User: What surface of the anti-sigma factor antagonist does this antibody Fv cover?

Target: MIITKTTDGTSLTLVLEGRLDTMTAPQLESELRDSIEGIDKLFLDFASLEYISSAGLRILLSTQKIMNKQGSMVIRNANEGVMDIFDITGFADILTIE

Starting Fv: VH: QVQLVQSGAEVKKPGASVKVSCKASGYGLTDVQMNWMRQAPGQGLEWMGWIVELLDEAKYADKFQGRVTFTLDTSISTAYMELSRLRSDDTAVYYCARYEFYSPDKEYWGQGTLVTVSS VL: DVVMTQSPLSLPVTLGQPASISCRSSQSLVNSNGVSRLHWYLQKPGQSPQLLIYKASNRVSGVPDRFSGSGSGTDFTLKISRVEAEDVGVYYCMQDRQSPYTFGQGTKLEIK

Computed backbone of the complex, before any changes:
Amino acid sequence: MIITKTTDGTSLTLVLEGRLDTMTAPQLESELRDSIEGIDKLFLDFASLEYISSAGLRILLSTQKIMNKQGSMVIRNANEGVMDIFDITGFADILTIE
Amino acid sequence: QVQLVQSGAEVKKPGASVKVSCKASGYGLTDVQMNWMRQAPGQGLEWMGWIVELLDEAKYADKFQGRVTFTLDTSISTAYMELSRLRSDDTAVYYCARYEFYSPDKEYWGQGTLVTVSS
Amino acid sequence: DVVMTQSPLSLPVTLGQPASISCRSSQSLVNSNGVSRLHWYLQKPGQSPQLLIYKASNRVSGVPDRFSGSGSGTDFTLKISRVEAEDVGVYYCMQDRQSPYTFGQGTKLEIK
Repeated sequence: MIITKTTDGTSLTLVLEGRLDTMTAPQLESELRDSIEGIDKLFLDFASLEYISSAGLRILLSTQKIMNKQGSMVIRNANEGVMDIFDITGFADILTIE
Repeated sequence: QVQLVQSGAEVKKPGASVKVSCKASGYGLTDVQMNWMRQAPGQGLEWMGWIVELLDEAKYADKFQGRVTFTLDTSISTAYMELSRLRSDDTAVYYCARYEFYSPDKEYWGQGTLVTVSS
Repeated sequence: DVVMTQSPLSLPVTLGQPASISCRSSQSLVNSNGVSRLHWYLQKPGQSPQLLIYKASNRVSGVPDRFSGSGSGTDFTLKISRVEAEDVGVYYCMQDRQSPYTFGQGTKLEIK
């Protein structure tokens, strides 16, 4: 999985490309751990994200909890398959999705 | 092939509780939404709610909030529905259904459990 | 709650003839991706319900191509191009766009 990071002041954008699964979830977790301090606007761009597993969802859940305390997190450009996963898991109720 | 086997029919008195089990053979209860529905005699289907292991939470239809509890025992691939303070209008066939996160066309239903509430 | 209204409630059909079932929702079932969250089920006599069509028009693998779903938003139709004996049962539409998830009243298809 390819992660492209852009920082603009206290805004952080991560563009995810490929699959967010059990094998790649640690990569995202590490990138967030290294970058999230002092961020009040987190954008996760899913335009090139093909798939998300439950391991990936656990990272989103923990990250949402962090951002609830320090700002906001927005998921953008999720495809139909990923949106279906957000719906059936109940994550659509806890995430901000555009 | 997933097979959901539910516990047998039950006869209860008003005010009692019932606990229906739903065992999944062949697959576990991770990466699924376990739903519960009921069907009163001669009537249509009514959704009661779902439970998702990942969230460690259940969602209940408002009508049943406070009377129904869903649980999972993933070690034995079994879902449970407990309905308390039973009334005669709770007489129905209760169904579990397993919706897979990653195969939206694969949906499996248990055989149904008749719960009869009578004095 | 989203009210799902089916028509007709009783549908006697001659073998080999087409059948059509209507489902109307009290609110739009379109999600943020433009997908209608409307599904069709068949409950054959003495059996549990089974999914036939998901997201208005997608046929479940193994469902014969004589079944088709159409519609969007609030108005949906299930069609059977040639009714066979195995098609007997009660057909339900269901929405999962909004909690609580709700079913139509059912349409009982019978061979006359």

Reply: A largely helical patch. The heavy chain covers Tyr51 to Arg58 and a hydrophobic stretch around Ile85, Ile88 and Phe91, while the light chain meets Met83 and the acidic Glu80 and Asp84. H: and L: mark heavy and light residues, target residues have no prefix, and numbering is sequential along each chain. All structures and outcomes here are computed, not measured.

User: What does H:F101Y do?

Reply: It is inferior to the start by the score. In CDR-H3, H:Phe101 rests against Ile88 and Thr89, and with tyrosine no reliable pose emerges. The added hydroxyl may be hard to bury there.

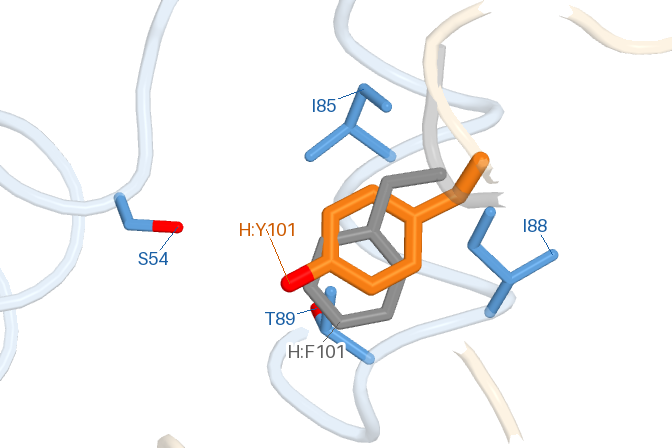
H:F101Y, with the old side chain gray, the new one orange, and target residues including Ile88 and Thr89 blue. These views use one predicted model apiece and draw its polar contacts as dashes; only those that persist from model to model count as bonds in the text.

User: And H:L55V/H:Y102W/L:K55R?

Reply: By the score, this variant is far inferior. Originally H:Leu55 touches Gly90 and Phe91, H:Tyr102 lies against Tyr51 to Ser53 and Ile85, and L:Lys55 forms salt bridges with Glu80 and Asp84. Each mutation alters shape while keeping similar chemistry, but the resulting pose is uncertain and none can be singled out.

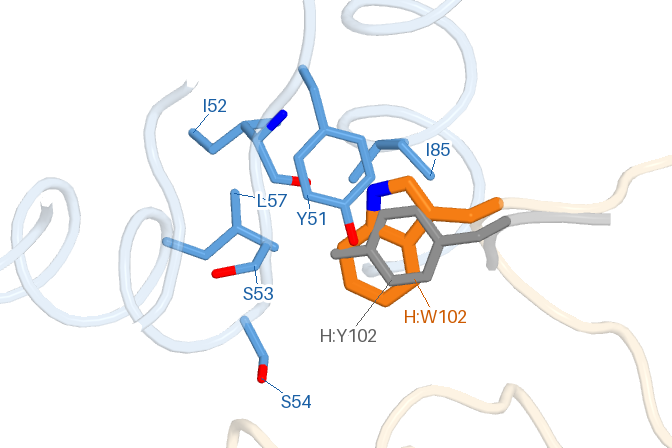
H:Y102W laid onto the earlier pose, near Tyr51, Ser53 and Ile85.

User: How about H:D31G/H:L55W/H:F101R?

Reply: It scores as far inferior, with no dependable pose. Glycine cannot supply H:Asp31's side-chain hydrogen bond to Ser54, tryptophan may crowd Gly90 and Phe91, and arginine brings charge where phenylalanine meets Ile88. Any of these could contribute.

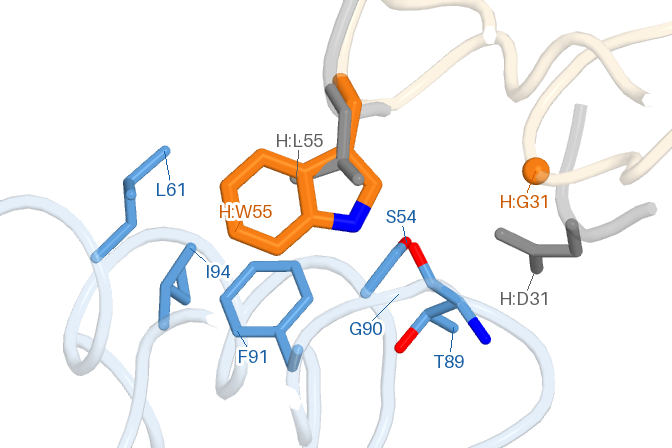
H:D31G/H:L55W laid onto the earlier pose, with Ser54, Gly90 and Phe91.

User: What about H:W50S/H:V52L/H:Y102R/L:K55H?

Reply: This is also far inferior, so the start remains the running best. It removes aromatic rings beside Gly90 and Ile85, enlarges a residue grazing Ile88 and Thr89, and swaps the bridging lysine for a mostly neutral histidine. The complex is too uncertain to show new contacts.

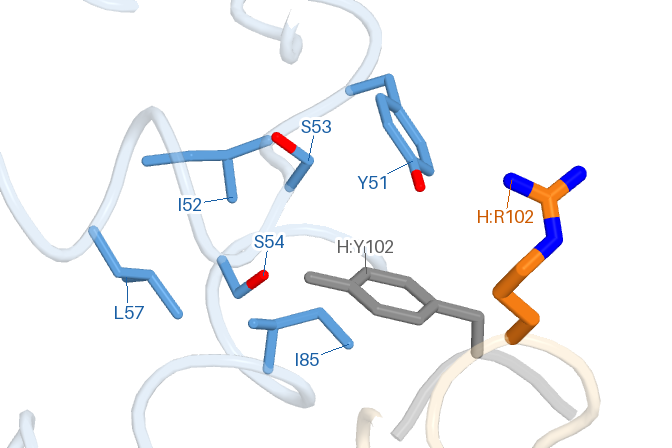
H:Y102R laid onto the earlier pose, beside Tyr51, Ser53 and Ile85.

User: What happens with L:N33Y?

Reply: The variant is far superior by the score and becomes the running best. In CDR-L1, asparagine touches only Met83. Tyrosine spreads across Glu80, Met83 and Asp84 and hydrogen-bonds to Asp84 and Asp87. The larger side chain probably covers helix surface that asparagine leaves open.

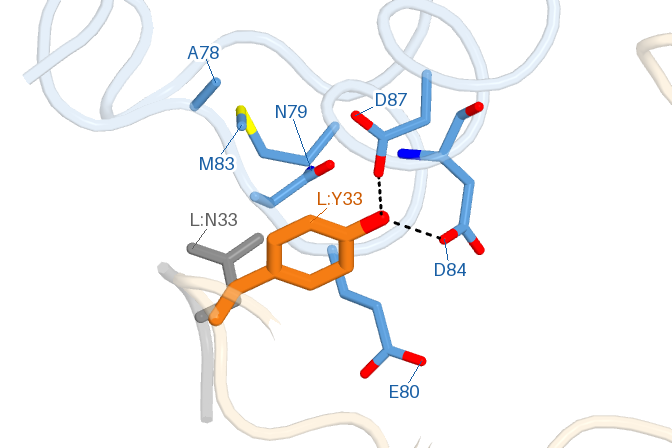
L:N33Y with Glu80, Met83, Asp84 and Asp87.

User: And L:Y33F from there?

Reply: The score is about level, and tyrosine stays. Phenylalanine gives up the hydrogen bonds and sits against Asn79, Glu80 and Met83, suggesting that the ring matters more than the hydroxyl.

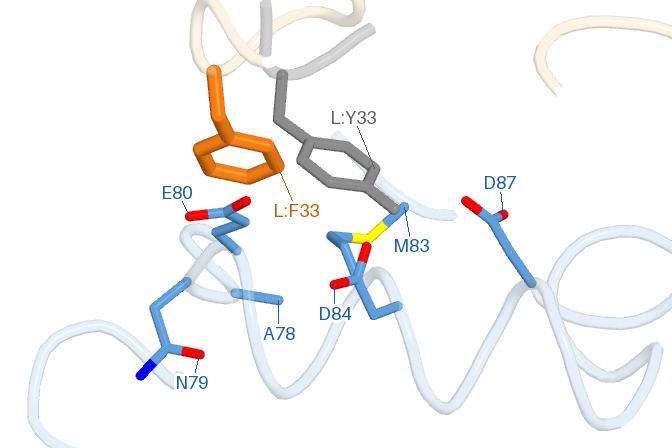
L:Y33F with Asn79, Glu80, Met83 and Asp84.

User: How does H:D31P/H:E53I/L:S32H/L:Y33L fare?

Reply: It is far inferior to the running best. The mutations remove the group bonding to Ser54, H:Glu53's salt bridge to Arg58 and the ring over Met83, and enlarge L:Ser32, which only brushes Met83. Without a trustworthy pose, their effects remain unclear.

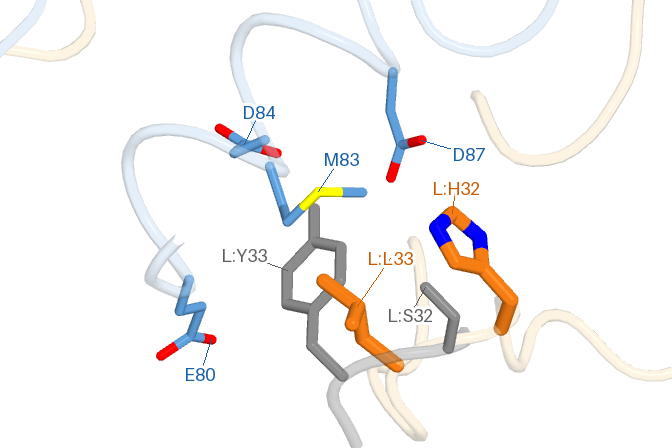
L:S32H/L:Y33L near Glu80, Met83 and Asp84.

User: What of H:L55I/H:Y99I/H:Y102F?

Reply: This one is superior by the score, and all three mutations carry forward. H:Ile55 keeps Gly90 and Phe91 and adds Ile94. H:Ile99 settles against Ile88, which tyrosine hardly reaches. H:Phe102 retains Ser53 and Ile85 but loses Tyr51 and the hydrogen bonds to the Ile52 and Ser54 backbone. H:Leu54 also gains contact with Thr89. Better hydrophobic fit is plausible, though the credit belongs to the set.

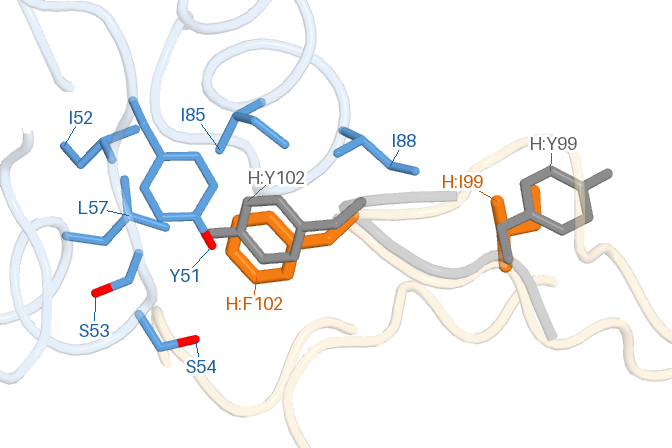
H:Y99I/H:Y102F with Ser53, Ile85 and Ile88.

User: What does H:D31P do alone?

Reply: The score rates it far inferior, and the binder cannot be placed with confidence. Proline lacks aspartate's means of hydrogen-bonding to Ser54 and may also distort CDR-H1.

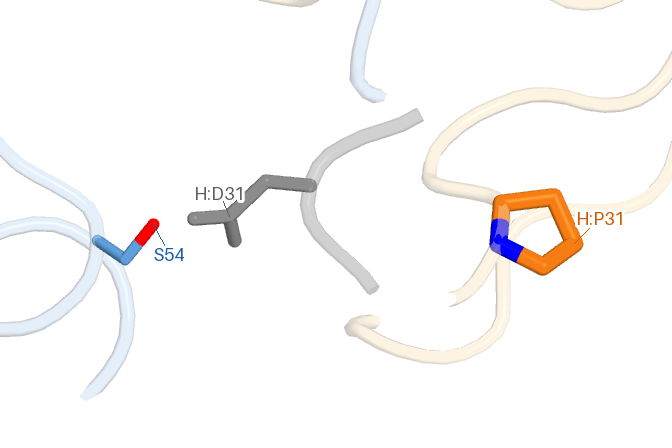
H:D31P laid onto the earlier pose, beside Ser54.

User: And L:Y33F on this running best?

Reply: Again the two are roughly tied, so tyrosine remains. Contacts with Asp84 and Asp87 give way to one with Asn79, while either ring covers Glu80 and Met83.

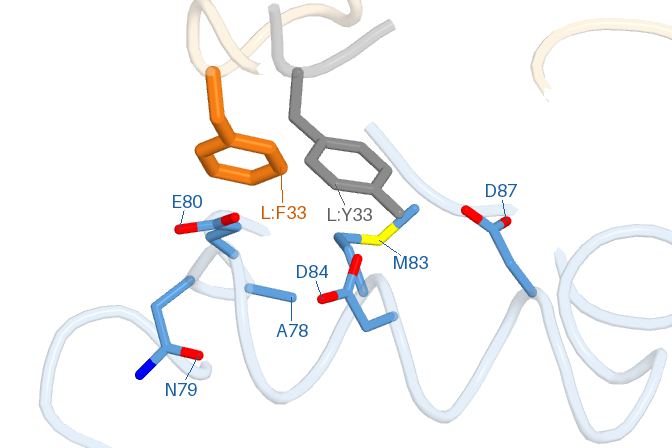
L:Y33F among Asn79, Glu80, Met83 and Asp87.

User: How about H:E53R/L:Y33F/L:K55E?

Reply: That combination is far inferior by the score. H:Arg53 loses the Arg58 salt bridge and finds no stable partner. L:Glu55 replaces bridges to Glu80 and Asp84 with a negative charge near Asp84. Since L:Y33F alone is neutral and makes the same contacts here, one or both charge reversals are the likely cause.

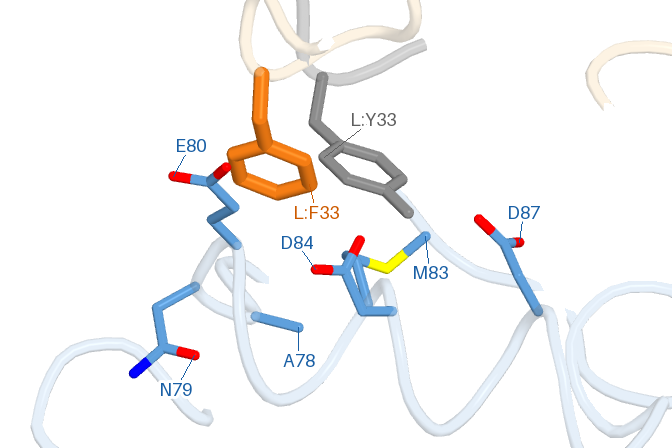
L:Y33F beside Glu80, Met83 and Asp84.

User: What comes of H:F102W/L:Y33N/L:S36N/L:R97L?

Reply: It proves inferior. Tryptophan reaches beyond Ser53 and Ile85 to Tyr51, Ser54 and Leu57, and bonds to the Ile52 backbone. L:Asn33 keeps Glu80 and Met83 and bonds to the Ala78 backbone, but loses Asp84 and Asp87. The other two positions make no lasting contact before or after. Losing the CDR-L1 ring may outweigh anything tryptophan adds.

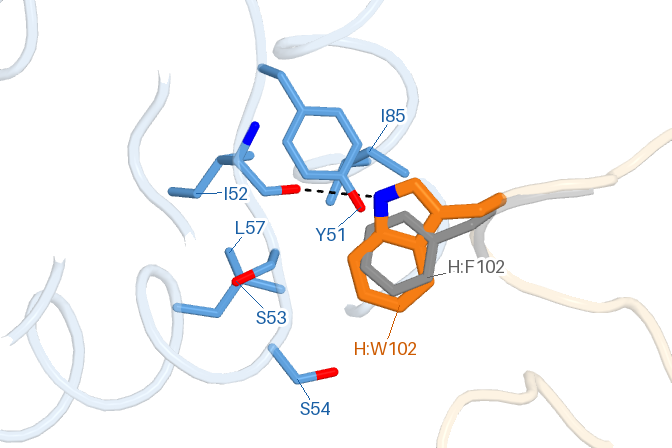
H:F102W with Tyr51, Ile52, Leu57 and Ile85.

User: And H:E57R/H:I99M/L:Y33F/L:Y101P?

Reply: Superior by the score, it becomes the running best. H:Arg57 leans on Ile94, where glutamate has no steady partner. H:Met99 only skims Ile88, L:Phe33 trades its hydrogen bonds for contact with Asn79, and L:Pro101, like the tyrosine it replaces, has no consistent target contact. H:Phe102 also picks up Ser54. The arginine may help, but no variant isolates it.

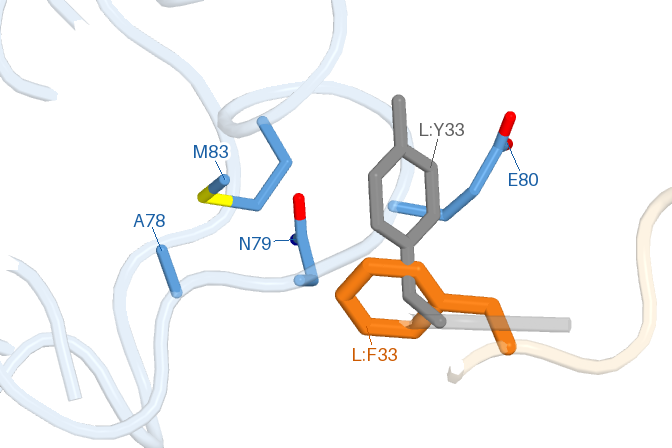
L:Y33F with the old binder laid onto the new pose, near Asn79, Glu80 and Met83.

User: What does H:V52P do?

Reply: The result is far inferior by the score. Proline touches Thr89 just as valine does, while H:Trp50 gains Ile88 and Thr89 and L:Phe33 gains Ala78. The contacts do not explain the drop, though proline might strain the CDR-H2 backbone.

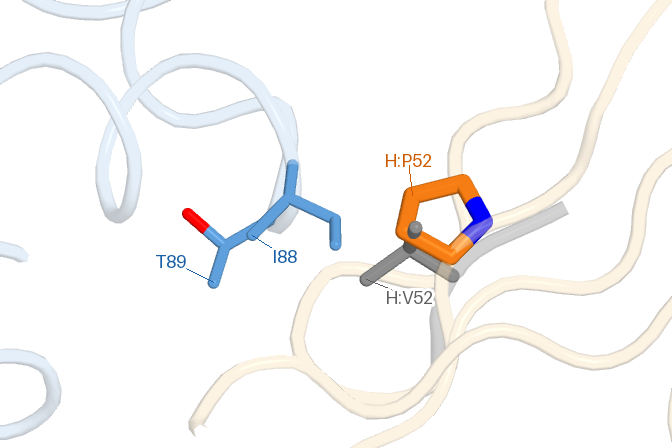
H:V52P beside Ile88 and Thr89.

User: How does H:W50S/H:E100Y/H:F102N/L:K55S compare?

Reply: It is far inferior, with an unresolved pose. Small polar residues replace the rings against Gly90 and Ile85 and the lysine pairing with Glu80 and Asp84, while a bulky tyrosine replaces a glutamate at the edge of Ile88. Lost packing and charge pairing could both matter.

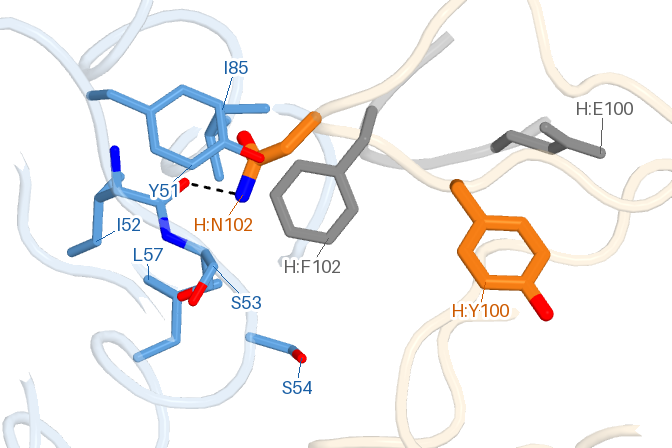
H:E100Y/H:F102N with Ser53, Ser54 and Ile85.

User: Which design is best overall?

Reply: The one carrying H:L55I/H:E57R/H:Y99M/H:Y102F/L:N33F/L:Y101P. It is far superior to the start by the score, and its predicted interface is confident.

Its sequence: VH: QVQLVQSGAEVKKPGASVKVSCKASGYGLTDVQMNWMRQAPGQGLEWMGWIVELIDRAKYADKFQGRVTFTLDTSISTAYMELSRLRSDDTAVYYCARMEFFSPDKEYWGQGTLVTVSS VL: DVVMTQSPLSLPVTLGQPASISCRSSQSLVNSFGVSRLHWYLQKPGQSPQLLIYKASNRVSGVPDRFSGSGSGTDFTLKISRVEAEDVGVYYCMQDRQSPPTFGQGTKLEIK

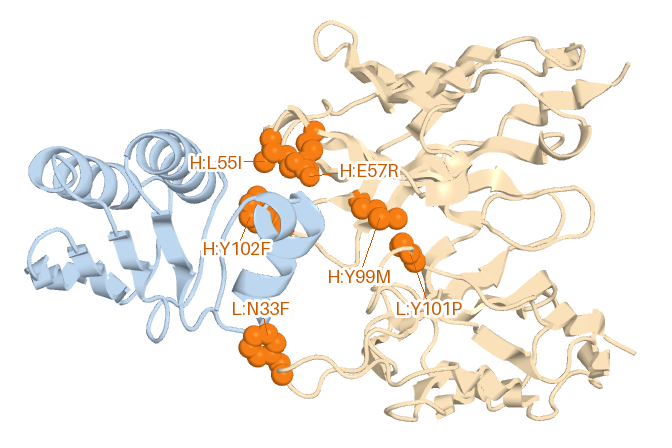
The whole final complex, with the target pale blue, the binder pale orange and side chains differing from the start as orange spheres.

User: What does this target want from a binder?

Reply: Most clearly, the predictions favor an aromatic ring at L:33 over Glu80 and Met83, either tyrosine or phenylalanine. They also favor hydrophobic heavy-chain packing: H:Phe101 on Ile88 and Thr89, H:Phe102 on Ile85, and H:Trp50, H:Leu54 and H:Ile55 around Gly90 and Phe91. H:Ile55 and H:Arg57 extend to Ile94, though their support, like that for H:Phe102, comes from combined mutations.

Around this core, the favored design pairs L:Lys55 with Glu80 and Asp84, L:Arg37 with Asp84, and H:Lys59 with Asp93. It keeps hydrogen bonds from H:Asp31 to Ser54 and from H:Gln33 to the Ile88 backbone.

The predictions disfavor proline at H:31 or H:52, tyrosine at H:101, and combinations that strip interface rings or reverse the charges at H:53 and L:55.